Our target is barstar: MRGSLDAFNDILGGGFGTPDNGWVLRWLNSELSRSALGYEATARRLQRLLRTCHPSNRPAIQVRLLRAEREEGATLFDEIVEIIRDHGPDPDQPQDGIRLELL

Our starting nanobody, numbered straight along its chain: QVQLQESGGGLVQPGGSLRLSCSASGSLALVKSMGWYRQALGKQRELVANIKVNGRTSYIDSVKGRFTISRDNAKNMVYLQMNSLKPEDTAVYFCNANLYILLGLPGGINYWGQGTQVTVSS

Structure prediction before any mutation:
């Protein structure tokens, strides 16, 4: 999907801060990225995955595709945010990891 | 393109312990979590323990305090330490890797090992 790659490239070009014990990722123009990585882009990605995925995963991808076509559930934007936040601070060690700012 | 290999199952008496190991190889960059599921005879496969990329763990209630999931990122290993085993823990245990869909690997979002039998009997 070219739209999601362009949005990801924008994140990479937006200038990272890197604090000593953790760092802040600042996603500039995130609302433009949210639009580009919305349900249409998500559905196209899922359609491609259905063509290439192992058959055992088709039902899960199909359910997510049907939800995306009804503009429900998580989008590509949401999943990128989830990936970044999954690498964020552990509640037990809040000074480590990456903090995400949507600007 | 994720391959998972379990080991460490076996026959043990009630109250005993086992440590299951799962070796992961292949394209591991987008692994969201790894975990252990189990399937007893005649029952559905159920989640037992899960560990996320940031190290957070979760367990089903029936194993809390007895089982511990851990991982060695350098060796791409995930472990399930199983203590105070009970007959109801008897099942085939499967290693699972769950991947993010966004940049998903060819072949889908879940990968499974072949399973290892754990039998707890007096």
């Amino acid at each position: 999907m070219r739209g999601s790659l362009d949005a990801f490239n924008d994140i990479l070009g937006g200038g990272f801060g890197t604090p000593d014990n953790g760092w802040v990722l600042r996603w500039l123009n995130s609302e433009l990225s949210r639009s580009a990585l919305g349900y249409e882009a998500t559905a196209r990605r899922l359609q491609r995955l259905l063509r290439t995925c192992h058959p055992s995963n088709r039902p899960a991808i199909q359910v997510r595709l049907l939800r995306a076509e009804r503009e429900e559930g998580a989008t590509l934007f949401d999943e990128i945010v989830e990936i970044i936040r999954d690498h964020g601070p552990d509640p037990d060690q809040p000074q480590d990891g990456i903090r995400l700012e949507l600007l | 393109q994720v391959q998972l290999q379990e080991s460490g199952g076996g026959l043990v008496q009630p109250g005993g312990s086992l440590r299951l190991s799962c070796s992961a190889s292949g394209s591991l960059a987008l692994v969201k979590s790894m975990g252990w599921y189990r399937q007893a005879l005649g029952k559905q496969r159920e989640l037992v323990a899960n560990i996320k990329v940031n190290g957070r763990t979760s367990y089903i209630d029936s194993v809390k305090g007895r089982f511990t999931i851990s991982r060695d990122n350098a060796k791409n290993m995930v472990y399930l330490q199983m203590n105070s085993l009970k007959p109801e823990d008897t099942a085939v245990y499967f290693c699972n890797a769950n991947l993010y869909i966004l940049l998903g690997l060819p072949g889908g979002i879940n990968y499974w090992g072949q399973g290892t039998q754990v039998t707890v009997s007096s």

Every structure and binding outcome here is a computer model's prediction rather than a measurement.

## Step 1: G104S

G104S is a probable wash for predicted binding. This glycine, in the binder's CDR3 loop, only brushes target R45 and L49, and serine brushes R64 and A74 instead. Nearby, binder G107 loses a backbone hydrogen bond to target N57 while binder I109 settles against that residue. It looks like an even trade, and the starting design remains the current lead.

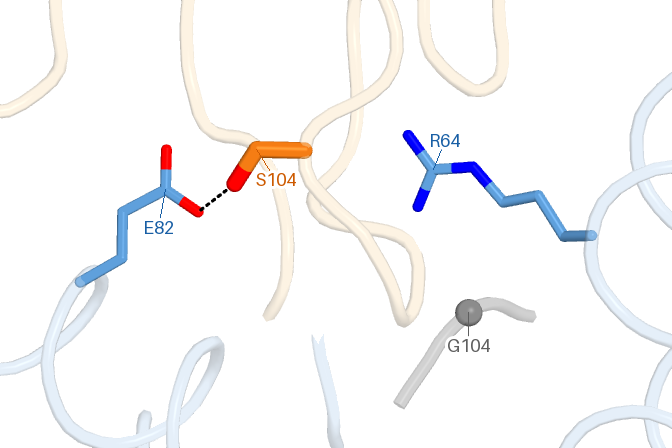
G104S near target R64 and E82, with the old binder laid onto the new pose, the old side chain gray, the new one orange and target residues blue. Throughout, dashed lines are the polar contacts of just the one model drawn; the discussion ignores those that don't recur across predictions.

## Step 2: Y100S

It seems that Y100S, placed in the current lead, is unfavorable to predicted binding. This CDR3 tyrosine lies against target E79, E82 and I83 and hydrogen-bonds to D86. With serine, the model cannot place the binder reliably. Serine keeps a hydroxyl but probably lacks the reach and surface to cover this stretch of helix, so we keep tyrosine.

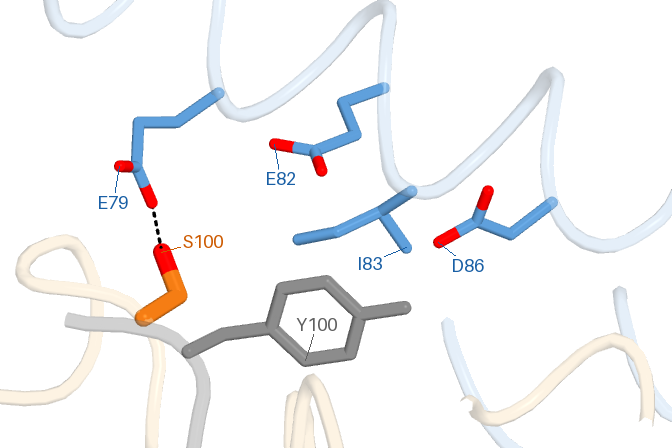
Y100S beside target E79, E82, I83 and D86.

## Step 3: Y100R

Y100R shifts predicted binding unfavorably. You might expect arginine to suit target E79, E82 and D86, yet no dependable pose emerges. In this design, apparently, a complementary charge is not enough to replace the tyrosine's packing and hydrogen bond. The current lead stands.

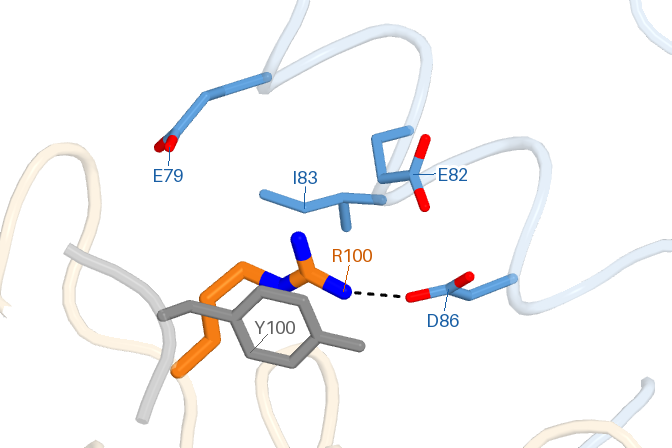
Y100R with target E79, E82, I83 and D86.

## Step 4: L102R

With L102R, the binder is expected to hold the target less firmly. This CDR3 leucine rests on target L76 and E79 while its backbone hydrogen-bonds to R45 and E79. The variant's placement is uncertain, but putting a positive charge in a partly hydrophobic spot near target R45 is plausibly costly. Leucine stays.

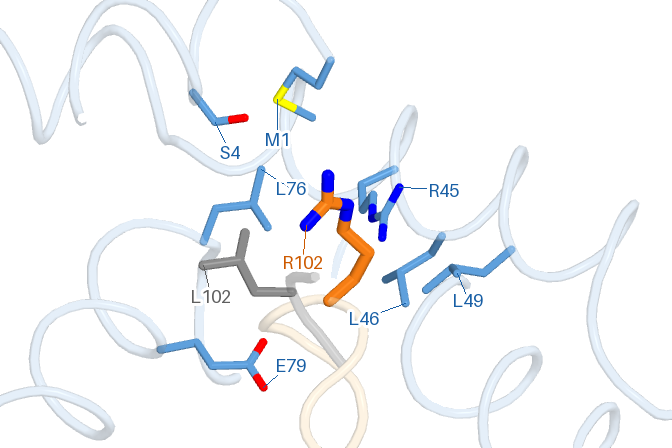
L102R laid onto the earlier design's pose, with target residues including R45, L46, L49, L76 and E79.

## Step 5: K32D

K32D is a probable impairment to modelled binding. The lysine, in the binder's CDR1, forms a salt bridge with target E82, and with aspartate the model finds no convincing arrangement. Reversing the charge likely turns attraction into repulsion, so we leave this mutation behind.

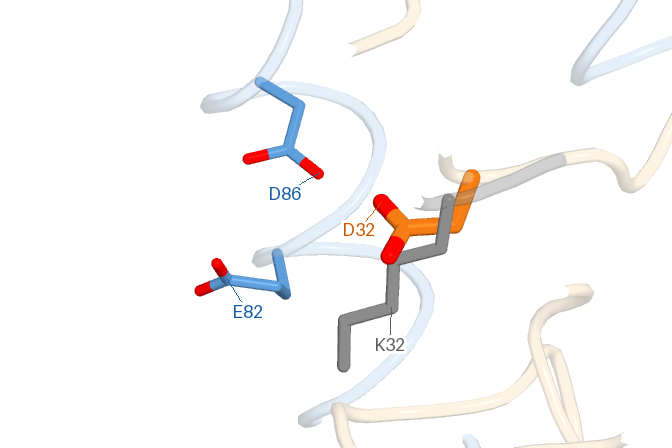
K32D near target E82 and D86.

## Step 6: L102I

L102I appears unfavorable to binding in the prediction. Leucine fits against target L76 and E79, whereas its isomer yields no trustworthy pose. Isoleucine branches closer to the backbone, which may disturb that fit or the backbone bonds to target R45 and E79. Taken with step 4, this suggests that leucine's particular shape matters, and we retain it.

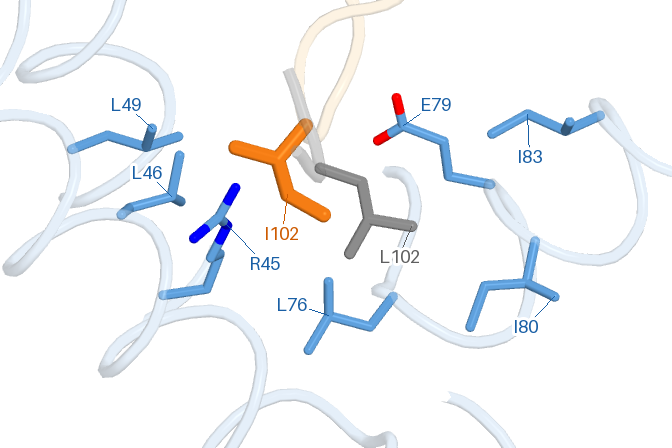
L102I among target residues including R45, L76, E79, I80 and I83.

## Step 7: K52R+N110Y

K52R+N110Y, placed in the current lead, shifts predicted binding favorably. In the binder's CDR2, K52 has no steady partner, but arginine forms salt bridges with target E82 and D86, a job suited to its broad, charged tip. In CDR3, N110 only grazes target N57, while tyrosine lies against N57 and A60 and makes a backbone hydrogen bond to N57.

The pose also moves. Binder I101 gains a backbone bond to target R45 and packing against L46 and E79. In exchange, binder V53 leaves target H87, binder L102 stops packing against target E79, and binder G107 loses its bond to target N57. We cannot divide the credit between the mutations, and both enter the current lead.

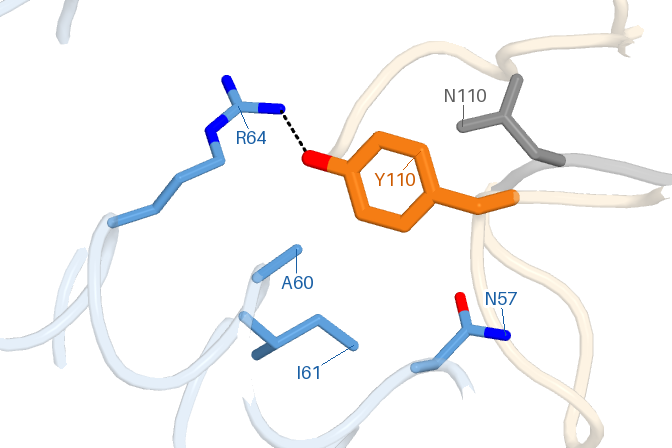
N110Y beside target N57, A60, I61 and R64.

## Step 8: I101G+G108L

With I101G+G108L, the binder is predicted to hold the target far less firmly. Beforehand, binder I101 contacts target L46, R64 and E79, with backbone bonds to R45 and E79, while binder G108 merely skims target C53 and N57. Afterward, there is no reliable pose to inspect. Lost packing at 101 or added bulk at 108 could each upset CDR3, and this step cannot separate them. Neither is kept.

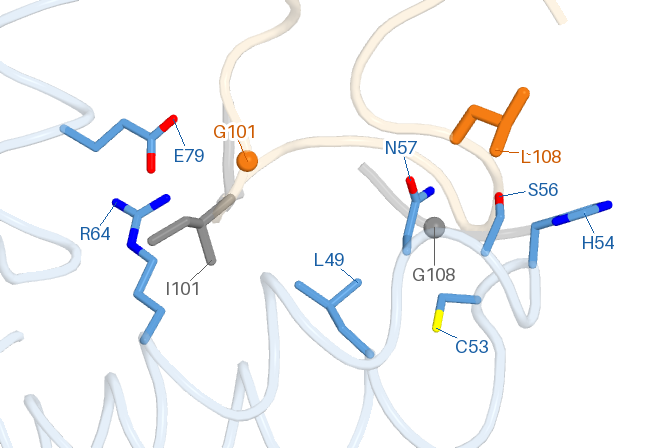
I101G+G108L with target residues including L49, C53, N57, R64 and E79.

## Step 9: I101L

I101L is a probable improvement in computed binding. The backbone bonds to target R45 and E79 survive, while the packing moves from target L46, R64 and E79 to R45, L46 and L76. Binder N54 also comes to rest against target D86. Leucine, branching farther from the backbone, may nestle better against those target leucines. It joins the current lead.

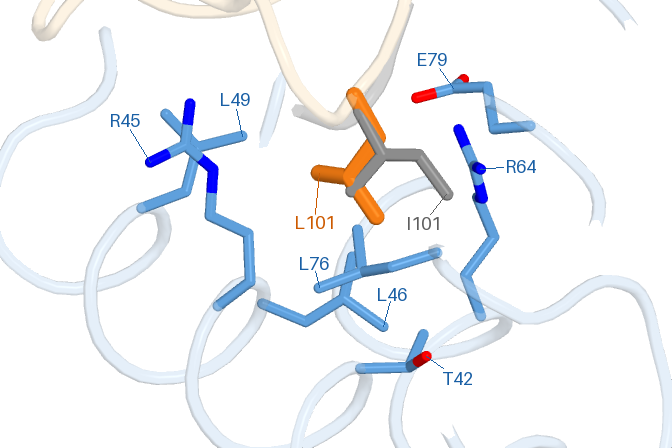
I101L among target residues including R45, L46, R64, L76 and E79.

## Step 10: I109P

It seems that I109P is unfavorable to modelled binding. The backbone of this CDR3 isoleucine hydrogen-bonds to target N57, whereas proline, which has no amide hydrogen, only leans on N57. Farther along the loop, binder L101 loses its bond to target R45 and its packing against R45 and L76, although binder L102 picks up target T42, L46 and T75. The rigid ring may be reshaping the loop, and we keep isoleucine.

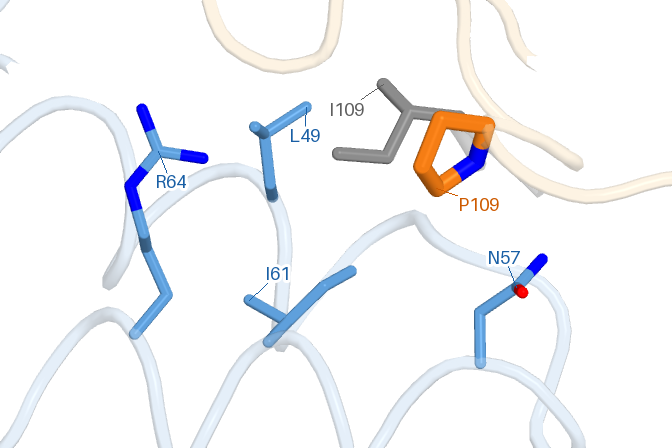
I109P near target L49, N57, I61 and R64.

## Step 11: L101G

L101G moves predicted binding in an unfavorable direction. Leucine's packing against target R45, L46 and L76 disappears, along with its backbone bonds, leaving glycine in faint contact with L49 and E79. Binder L102 gains target T42, L46 and E79 but gives up I80, and binder Y110 loses a hydrogen bond to target R64. Notice that removing a side chain costs backbone bonds too, perhaps because the leucine holds the backbone in position. We stay with L101.

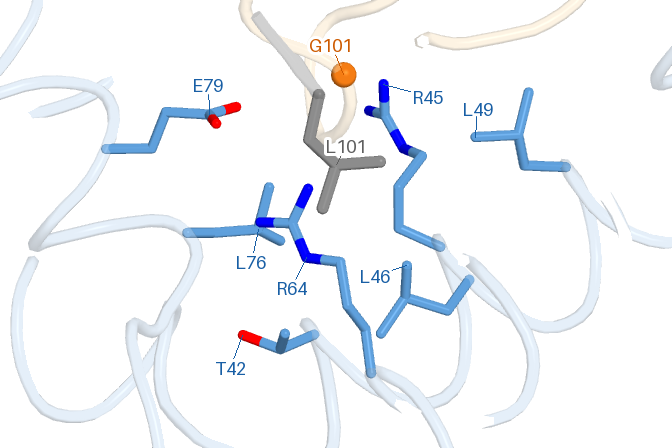
L101G with target residues including R45, L46, L49, L76 and E79.

## Step 12: P106I

With P106I, the binder's predicted hold on the target is much weaker. This CDR3 proline makes a backbone hydrogen bond to target T52 and pairs backbone to backbone with C53. Isoleucine only grazes target L49 and T52. Binder L101 again loses its grip on target R45 and L76, though binder L102 gains packing against E79. Proline probably sets a turn that presents the backbone to the target, so it stays.

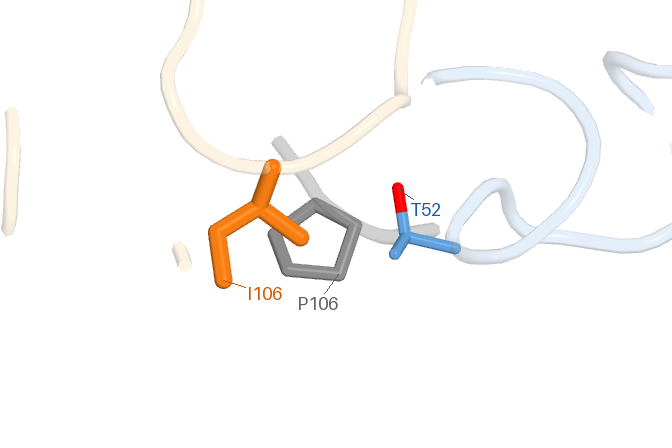
P106I beside target T52.

## Step 13: L103S

L103S is a probable improvement in predicted binding. This CDR3 leucine sits against target I83, while serine scarcely reaches target R45. Binder L102 gains packing against target E79, and binder Y110 loses its hydrogen bond to target R64. These contacts do not really explain the gain, though a small polar residue might let its neighbors settle. We carry serine into the current lead.

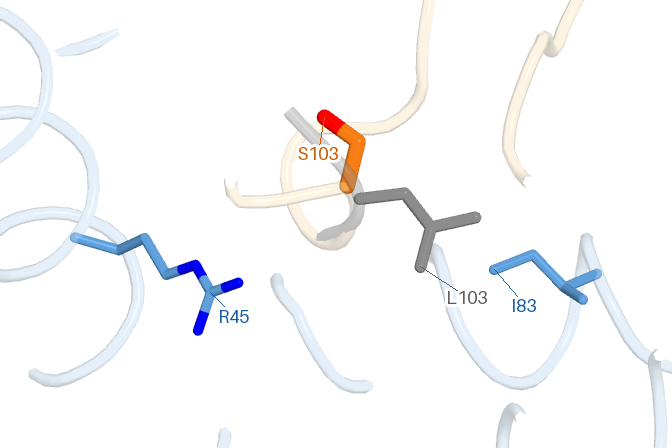
L103S near target R45 and I83.

## Step 14: Y100R+I109L

It seems that Y100R+I109L is inconsequential for predicted binding. Arginine keeps tyrosine's packing against target E79 and I83 and forms salt bridges with E82 and D86. But binder K32 loses its bridge to E82, and binder R52 its bridge to D86, so arginine may just be taking over their partners. Leucine at 109 keeps the contact with target L49 and the backbone bond to N57, and adds I61.

Recall that Y100R alone fares worse in step 3. Either I109L or the intervening mutations could account for the difference. The current lead is unchanged.

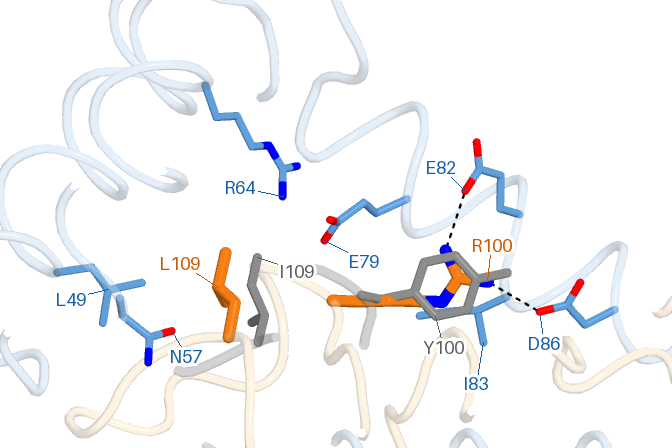
Y100R+I109L with target residues including L49, N57, E79, E82, I83 and D86.

## Step 15: Y100V+I109T

Y100V+I109T shifts computed binding sharply for the worse. In the current lead, Y100 spans target E79, E82, I83 and D86, and I109 meets target L49 and N57. The variant cannot be placed with any assurance. Valine may be too short for the first job and threonine too polar for the second, but we cannot assign the blame. Both are dropped.

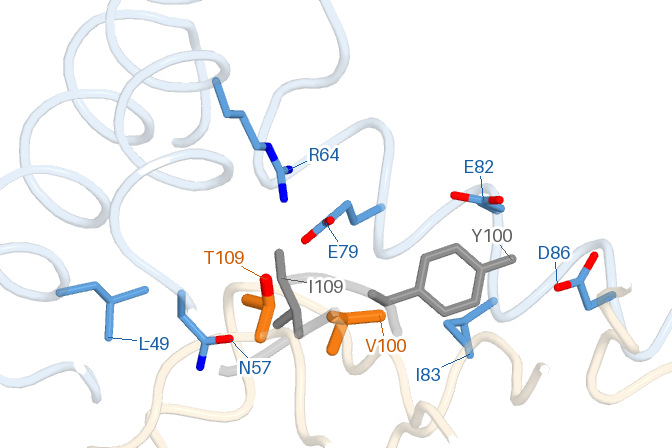
Y100V+I109T with target residues including L49, N57, E79, E82, I83 and D86.

## Step 16: Y100E

With Y100E, the binder is expected to hold the target far less firmly. The ring that covers target E79, E82 and I83 is gone, as is the hydroxyl that reaches D86, and no credible pose remains. Glutamate likely adds repulsion from this acidic helix to the loss of packing. Tyrosine stays.

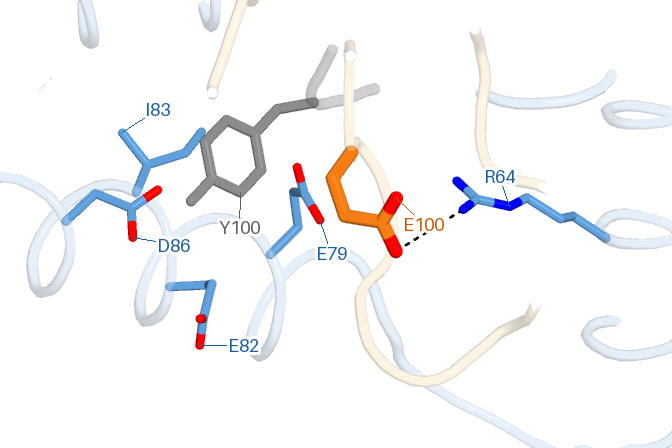
Y100E near target R64, E79, E82, I83 and D86.

## What the predictions favor

The best design carries K52R+I101L+L103S+N110Y. It is predicted to bind far better than the start, with moderate confidence in the modelled interface.

Here is its sequence: QVQLQESGGGLVQPGGSLRLSCSASGSLALVKSMGWYRQALGKQRELVANIRVNGRTSYIDSVKGRFTISRDNAKNMVYLQMNSLKPEDTAVYFCNANLYLLSGLPGGIYYWGQGTQVTVSS

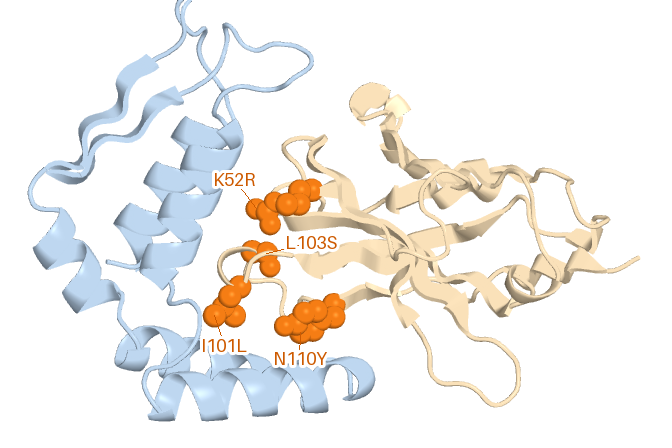
The whole final complex, with the target pale blue, the binder pale orange and the side chains that differ from the start as orange spheres.

So what does this target want? Facing its acidic helix, around E82 and D86, the predictions favor positive side chains at binder positions 32 and 52, with tyrosine at 100. Arginine at 100 breaks even only in a later design, alongside I109L.

At binder positions 101 and 102 they favor leucine over isoleucine, with the pair covering target L46, L76 and I80 and bonding through the backbone to R45 and E79. Next door, at 103, a small serine does better than leucine.

The rest of CDR3 follows target T52, C53, H54 and N57 through backbone hydrogen bonds. Here the predictions favor proline at binder 106, an aliphatic residue with a free backbone amide at 109, and tyrosine at 110, whose benefit is seen only together with R52.

They argue against acids at binder 32 or 100, short side chains at 100, glycine at 101, arginine at 102, proline at 109, and trading the proline at 106 for isoleucine.